# Fitting a nanobody to the strands of a PDZ domain

The surface covered by this nanobody was a stretch of beta strands and a neighboring loop on a PDZ domain of human Multiple PDZ domain protein. It offered exposed backbone, an aromatic ring, and charged and nonpolar side chains. Every structure here was computed, and every effect on binding is a prediction rather than a measurement.

Target sequence: HIELEKGSKGLGFSILDYQDPIDPASTVIIIRSLVPGGIAEKDGRLLPGDRLMFVNDVNLENSSLEEAVEALKGAPSGTVRIGVAKP

Starting nanobody: QVQLQESGGGLVQPGGSLRLSCAASGDIVIIVETGWYRQAPGHQRELVAVKNSRGGTDYTESVKGRFTISRDNARKMVYLQMNSLKPEDTAVYYCNAFSIVRRSGRKSTDEYWGQGTQVTVSS

The predicted pose of the binder on its target:
């Protein structure tokens, strides 16, 4: 849904797992913070609190925090396609 | 801009109950982690209860089984149910939250504290 250019310093945001208010037995992945001056902050479309839905071809809707971190780290440098849902 | 406001404190007899509320106002989007702390005269502020982002809870040993923390993100409220109160629970209680907030079209994560509410447990 949005595209960011991943460089040597990554995408410039952090994530956390957050209890799903609709299904308390599960968690969702949300944007925790943006690195000041980083790619995501300069782009402006990703905001803290947004739900991270996918990274490239990796679906994160039911992922663990560890799986989501690996998907972000594993994304190749260059254009990264990111799906988000606004709260 | 973001404010936490505690309420529900007061004077109560030993064995009684109180429910503290913490209302979060301003440009708050999500309460990520939240907790209650207390400070008695002559003592350091101590953690009482915490609720993490995944919904897990933890309590200081002296209140386990008597106090229950809860969170309502739709209403931006945090609660502390205090049962079987003892004189040693007398303190000013502060709510604390790490929250995602919106400021001028931007969002950030920051720590916020309430002003405190007095709880006095006495005969």
């Amino acid at each position: 849904h949005i595209e960011l250019e991943k460089g040597s310093k990554g995408l410039g945001f952090s994530i956390l797992d957050y209890q799903d208010p609709i299904d308390p037995a599960s968690t969702v992945i949300i944007i925790r913070s943006l690195v000041p001056g980083g790619i995501a902050e300069k782009d402006g479309r990703l905001l803290p609190g947004d739900r991270l839905m996918f990274v490239n071809d990796v679906n994160l809707e039911n992922s663990s925090l560890e799986e989501a971190v690996e998907a972000l780290k594993g994304a190749p440098s260059g254009t990264v396609r990111i799906g988000v849902a606004k709260p | 801009q973001v404010q936490l406001q505690e309420s529900g404190g007061g004077l109560v007899q030993p064995g009684g109950s109180l429910r503290l509320s913490c209302a979060a106002s301003g440009d708050i989007v999500i309460i990520v982690e939240t907790g209650w702390y207390r400070q008695a005269p002559g003592h350091q502020r101590e953690l009482v209860a915490v609720k993490n982002s995944r919904g897990g809870t933890d309590y200081t040993e002296s209140v386990k089984g008597r106090f229950t923390i809860s969170r309502d993100n739709a209403r931006k409220m945090v609660y502390l149910q205090m049962n079987s109160l003892k004189p040693e629970d007398t303190a000013v209680y502060y709510c604390n939250a790490f929250s995602i907030v919106r400021r001028s079209g931007r969002k950030s994560t920051d720590e916020y504290w309430g002003q405190g509410t007095q709880v006095t447990v006495s005969s």

Numbering runs sequentially along each chain, not by an antibody scheme. In the starting model, CDR1 met the target's Y18, CDR2 lay along D17 and Q19, and CDR3 reached P48 and G49. Each candidate carried substitutions in the binder and was compared with the baseline, the best design up to that point.

## CDR3 and CDR2 at the charged residues

K107F+T109E ranked better than the start and became the baseline. In CDR3, K107 had only grazed the target's P48, whereas F107 packed against both L47 and P48, a nonpolar patch suited to a ring. T109 had brushed the target's R32, and E109 formed a salt bridge with it. Nearby, the binder's I100 traded G49 for R32, and its S53 gained packing on L16 and Y18. Either substitution, or both, could have supplied the gain.

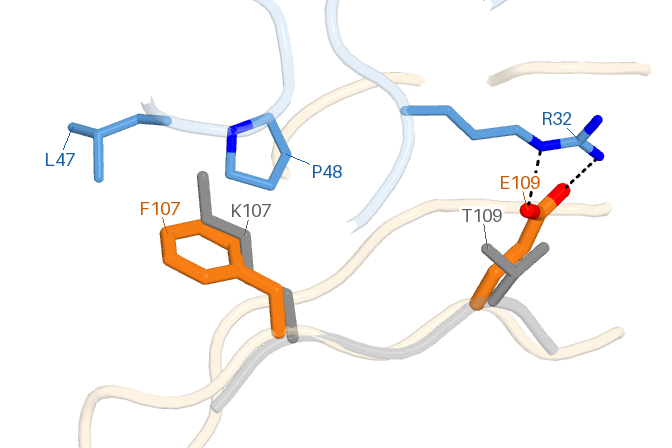
K107F+T109E beside the target's R32, L47 and P48, with old side chains gray, new ones orange and target residues blue. These views use one predicted model apiece and draw its polar contacts as dashes; a bond that most other predictions lack is treated as absent in the text.

R54P+E109Y ranked far worse. R54, in CDR2, had packed on the target's D17 and T27 and paired with the charge of D17, while E109 had paired with R32. Both charges were now gone, proline constrained the loop backbone, and no reliable pose emerged.

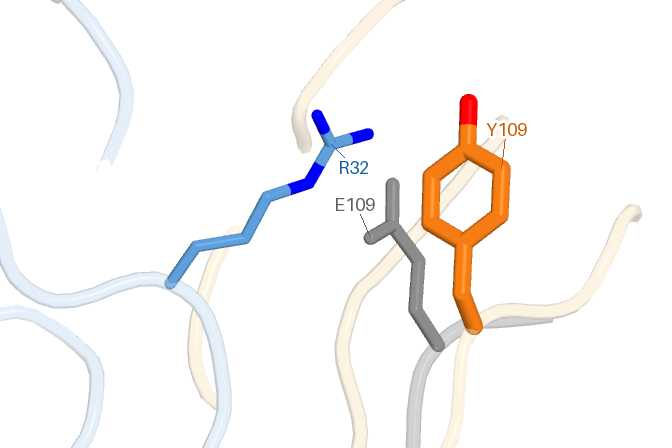
E109Y near the target's R32, overlaid on the baseline pose.

## CDR1 at Y18 and CDR3 at R32

I30S underperformed by a wide margin in silico. The binder's I30, in CDR1, had rested against the target's Y18, and with serine the complex could not be modelled confidently. A small polar side chain probably covered too little of the ring.

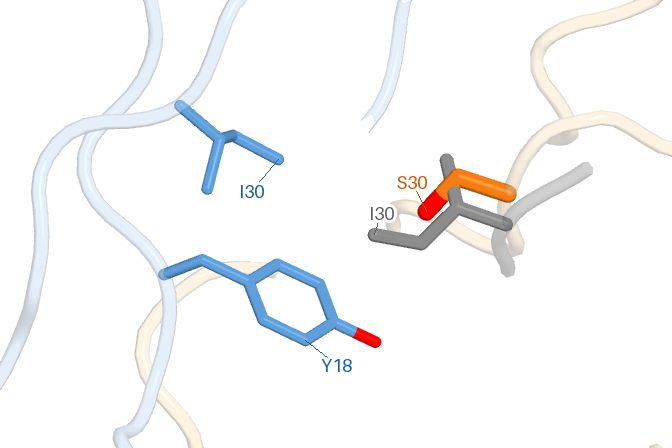
The binder's I30S near the target's Y18 and I30, overlaid on the baseline pose.

E109F was far inferior by the score. It removed the salt bridge to the target's R32 and left the binder's placement uncertain. The starting design had found a pose with threonine here, so aromatic bulk may have hurt along with the lost charge.

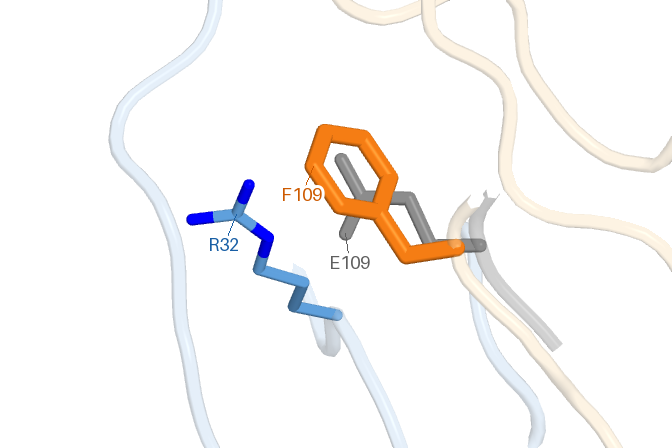
E109F near the target's R32, overlaid on the baseline pose.

I30L was predicted to bind better and was carried forward. Leucine packed on the target's Y18 as isoleucine had, while the binder's S53 lost its contact with L16. The contacts did not explain the gain, though leucine's different branching may have suited the ring.

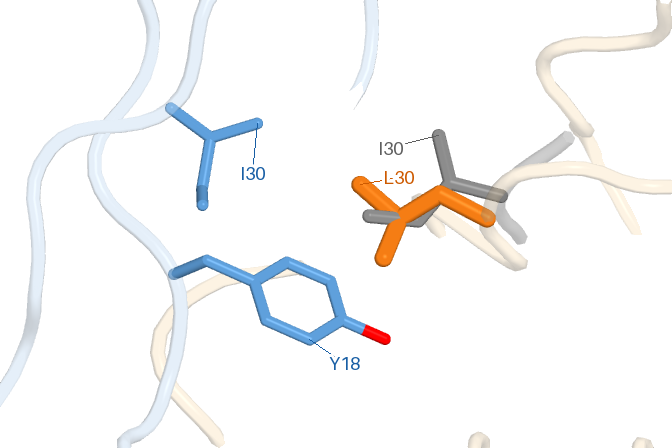
The binder's I30L beside the target's Y18 and I30.

## The strand from L16 to Q19 and the CDR3 contacts

S53D ranked far worse. S53, in CDR2, had hydrogen-bonded to the backbone of the target's D17, packed on Y18 and paired backbone to backbone with Q19. Aspartate gave no convincing pose, perhaps because it was larger, could not donate serine's hydrogen bond and brought negative charge near D17.

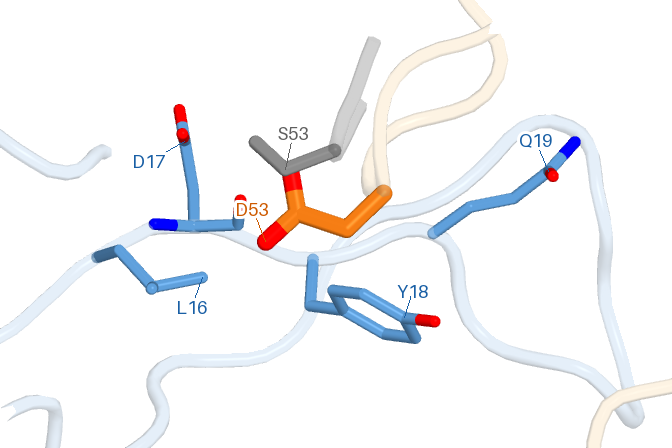
S53D near the target's L16, D17, Y18 and Q19, overlaid on the baseline pose.

I100V+F107I was predicted to bind much worse. The binder shifted, and position 100 moved from the target's R32 to Y18. I107 kept P48 and gained packing and a backbone hydrogen bond with R32, but lacked phenylalanine's contact with L47. New contacts thus did not guarantee a better design, and the two smaller side chains could not be judged separately.

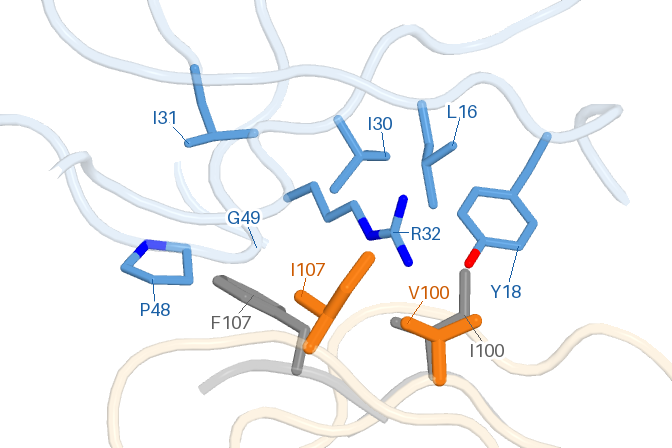
I100V+F107I with the old binder overlaid on the new pose, among target residues including Y18, R32 and P48.

V32I ranked about level with the baseline and was not kept. Valine and isoleucine at this CDR1 position both packed on the target's L16, so the extra carbon seemed to be tolerated without adding anything.

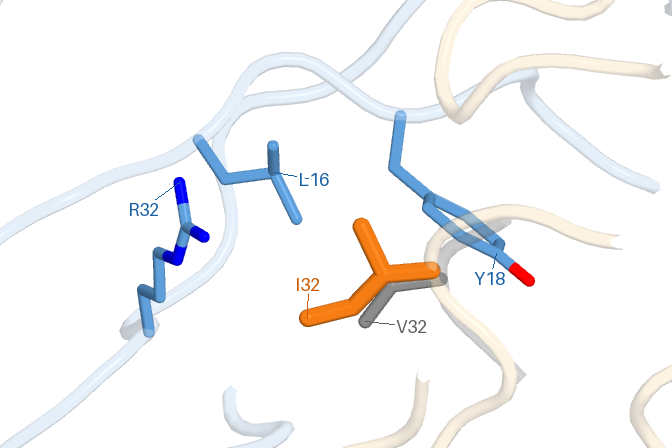
The binder's V32I beside the target's L16, Y18 and R32.

## The CDR2 turn

G55K was far inferior by the score. The binder's G55 had made only glancing contact with the target's Q19, yet lysine left the model without a dependable pose. Glycine can adopt backbone angles that other residues resist, and this turn may have needed them.

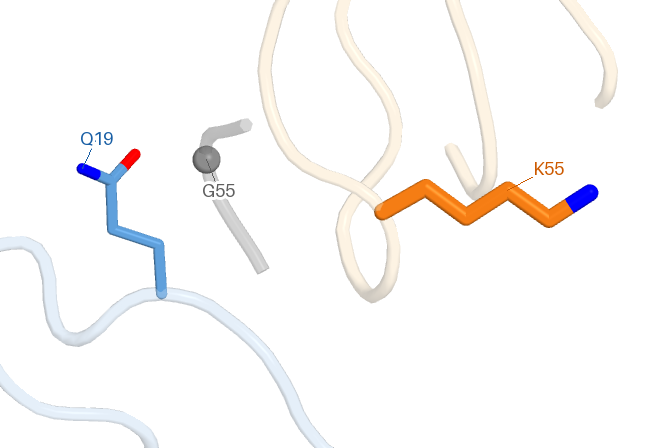
G55K near the target's Q19, overlaid on the baseline pose.

G55N also ranked far worse. Asparagine often stands in for glycine in turns, but here the light touch on the target's Q19 gave way to an unresolved placement. Room for a side chain may have been lacking too.

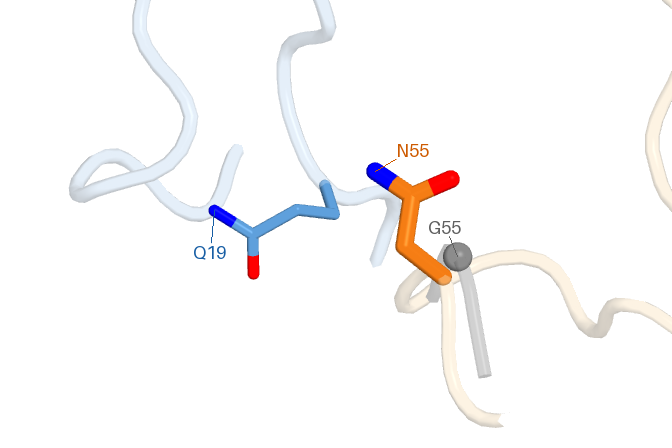
G55N near the target's Q19.

R54Q+G55A underperformed heavily in silico. Glutamine could not reproduce R54's salt bridge with the target's D17, and alanine added a methyl group beside Q19. No trustworthy complex resulted, and since the other replacements of G55 had done as poorly alone, R54's own contribution remained unclear.

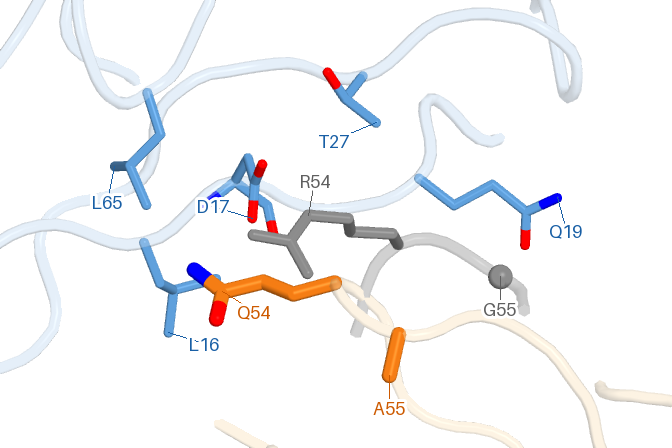
R54Q+G55A near target residues including D17, Q19 and T27, overlaid on the baseline pose.

S53R+I100L was predicted to bind far worse. It put a long, charged side chain where serine had fitted against the target's D17 to Q19, and reshaped the residue that had packed on R32. The pose became uncertain. Crowding at position 53 was plausible, but leucine could also have contributed.

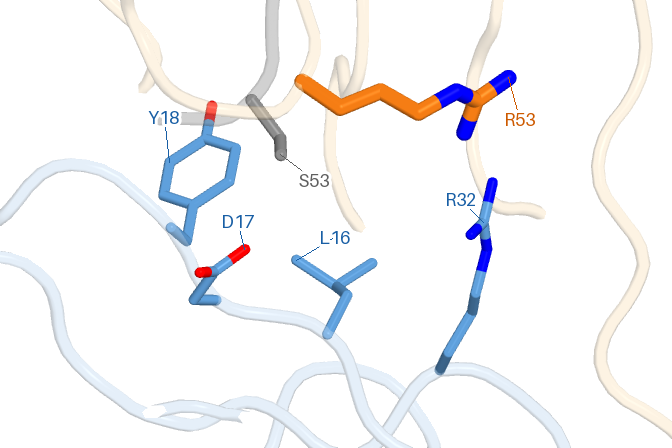
S53R near the target's L16, D17, Y18 and R32, overlaid on the baseline pose.

## Packing around L16, Y18 and R32

V32Q ranked worse. Glutamine still packed on the target's L16, but a polar amide was probably a poorer partner for leucine than valine or isoleucine had been.

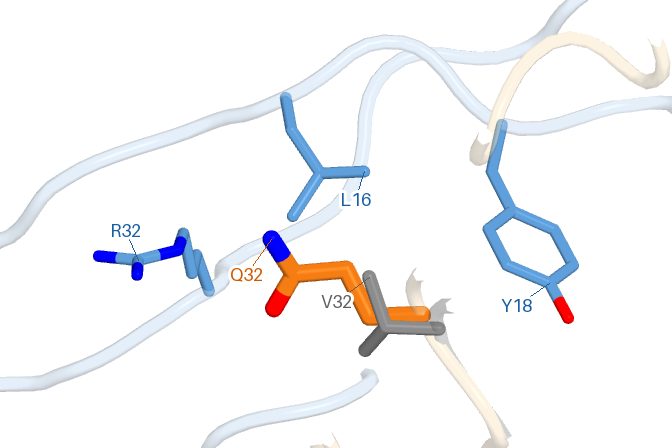
The binder's V32Q beside the target's L16, Y18 and R32.

L30M was inferior by the score. Methionine kept the contact with the target's Y18 and also reached the target's I30. The added reach did not pay off, possibly because a flexible chain costs more to hold in place than a compact, branched one.

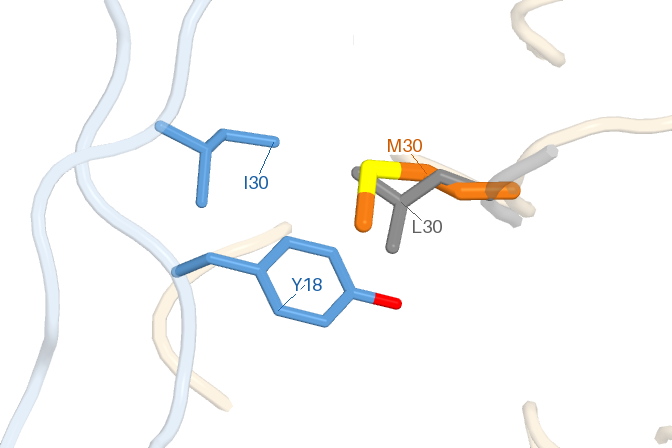
The binder's L30M beside the target's Y18 and I30.

F98L outperformed the baseline in silico and replaced it. F98, in CDR3, had made no consistent contact with the target, and leucine only skimmed R32. So faint a contact hardly explained the gain, which may have come from how the loop itself settled.

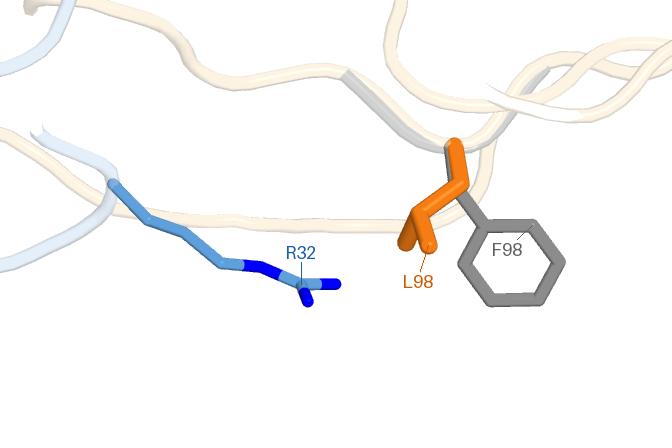
F98L near the target's R32.

S53W ranked far worse. In this baseline, serine packed on the target's L16 and Y18 and held its hydrogen bonds to D17 and Q19. Tryptophan yielded no credible pose, consistent with a site too tight for any of the larger residues tried.

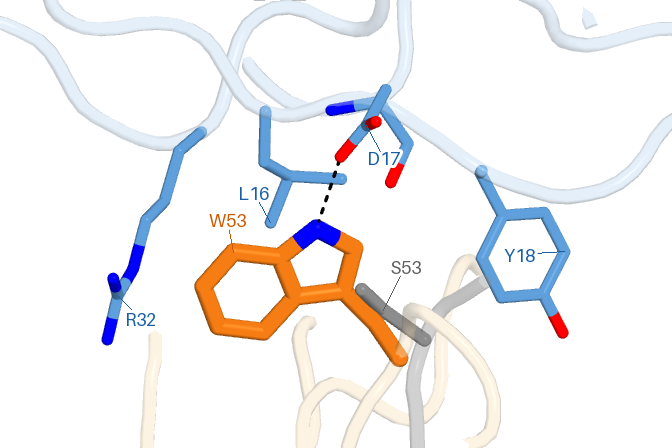
S53W near the target's L16, D17, Y18 and R32.

## What the target wants

The best design carried I30L+F98L+K107F+T109E. It ranked far better than the start, and its predicted interface was moderately confident.

Final nanobody: QVQLQESGGGLVQPGGSLRLSCAASGDIVLIVETGWYRQAPGHQRELVAVKNSRGGTDYTESVKGRFTISRDNARKMVYLQMNSLKPEDTAVYYCNALSIVRRSGRFSEDEYWGQGTQVTVSS

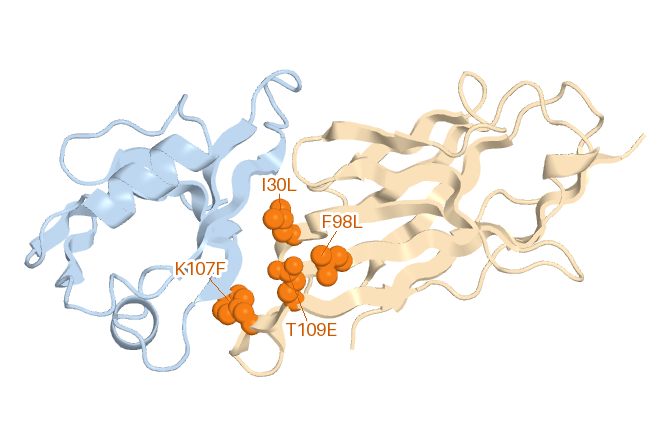
The final complex, with the target pale blue, the binder pale orange and the side chains that differ from the start as orange spheres.

The predictions favored a close fit along the target's L16 to Q19 strand. That meant a small hydrogen-bonding serine at binder position 53, glycine at 55, leucine at 30 against Y18, and valine or isoleucine at 32 against L16. The binder's I31 backbone and framework R71 also hydrogen-bonded to Y18 in the final model, though neither was varied.

Around that strand, the favored design paired the binder's R54 with the target's D17, and E109 with R32. It set F107 on the target's L47 and P48 and I100 on R32, with leucine preferred to phenylalanine at 98. R54, I100 and F107 were only ever changed alongside another residue, so their individual roles were less certain.

The predictions argued against larger residues at binder positions 53 and 55, serine or methionine at 30, a polar amide at 32, and an aromatic ring in place of the negative charge at 109.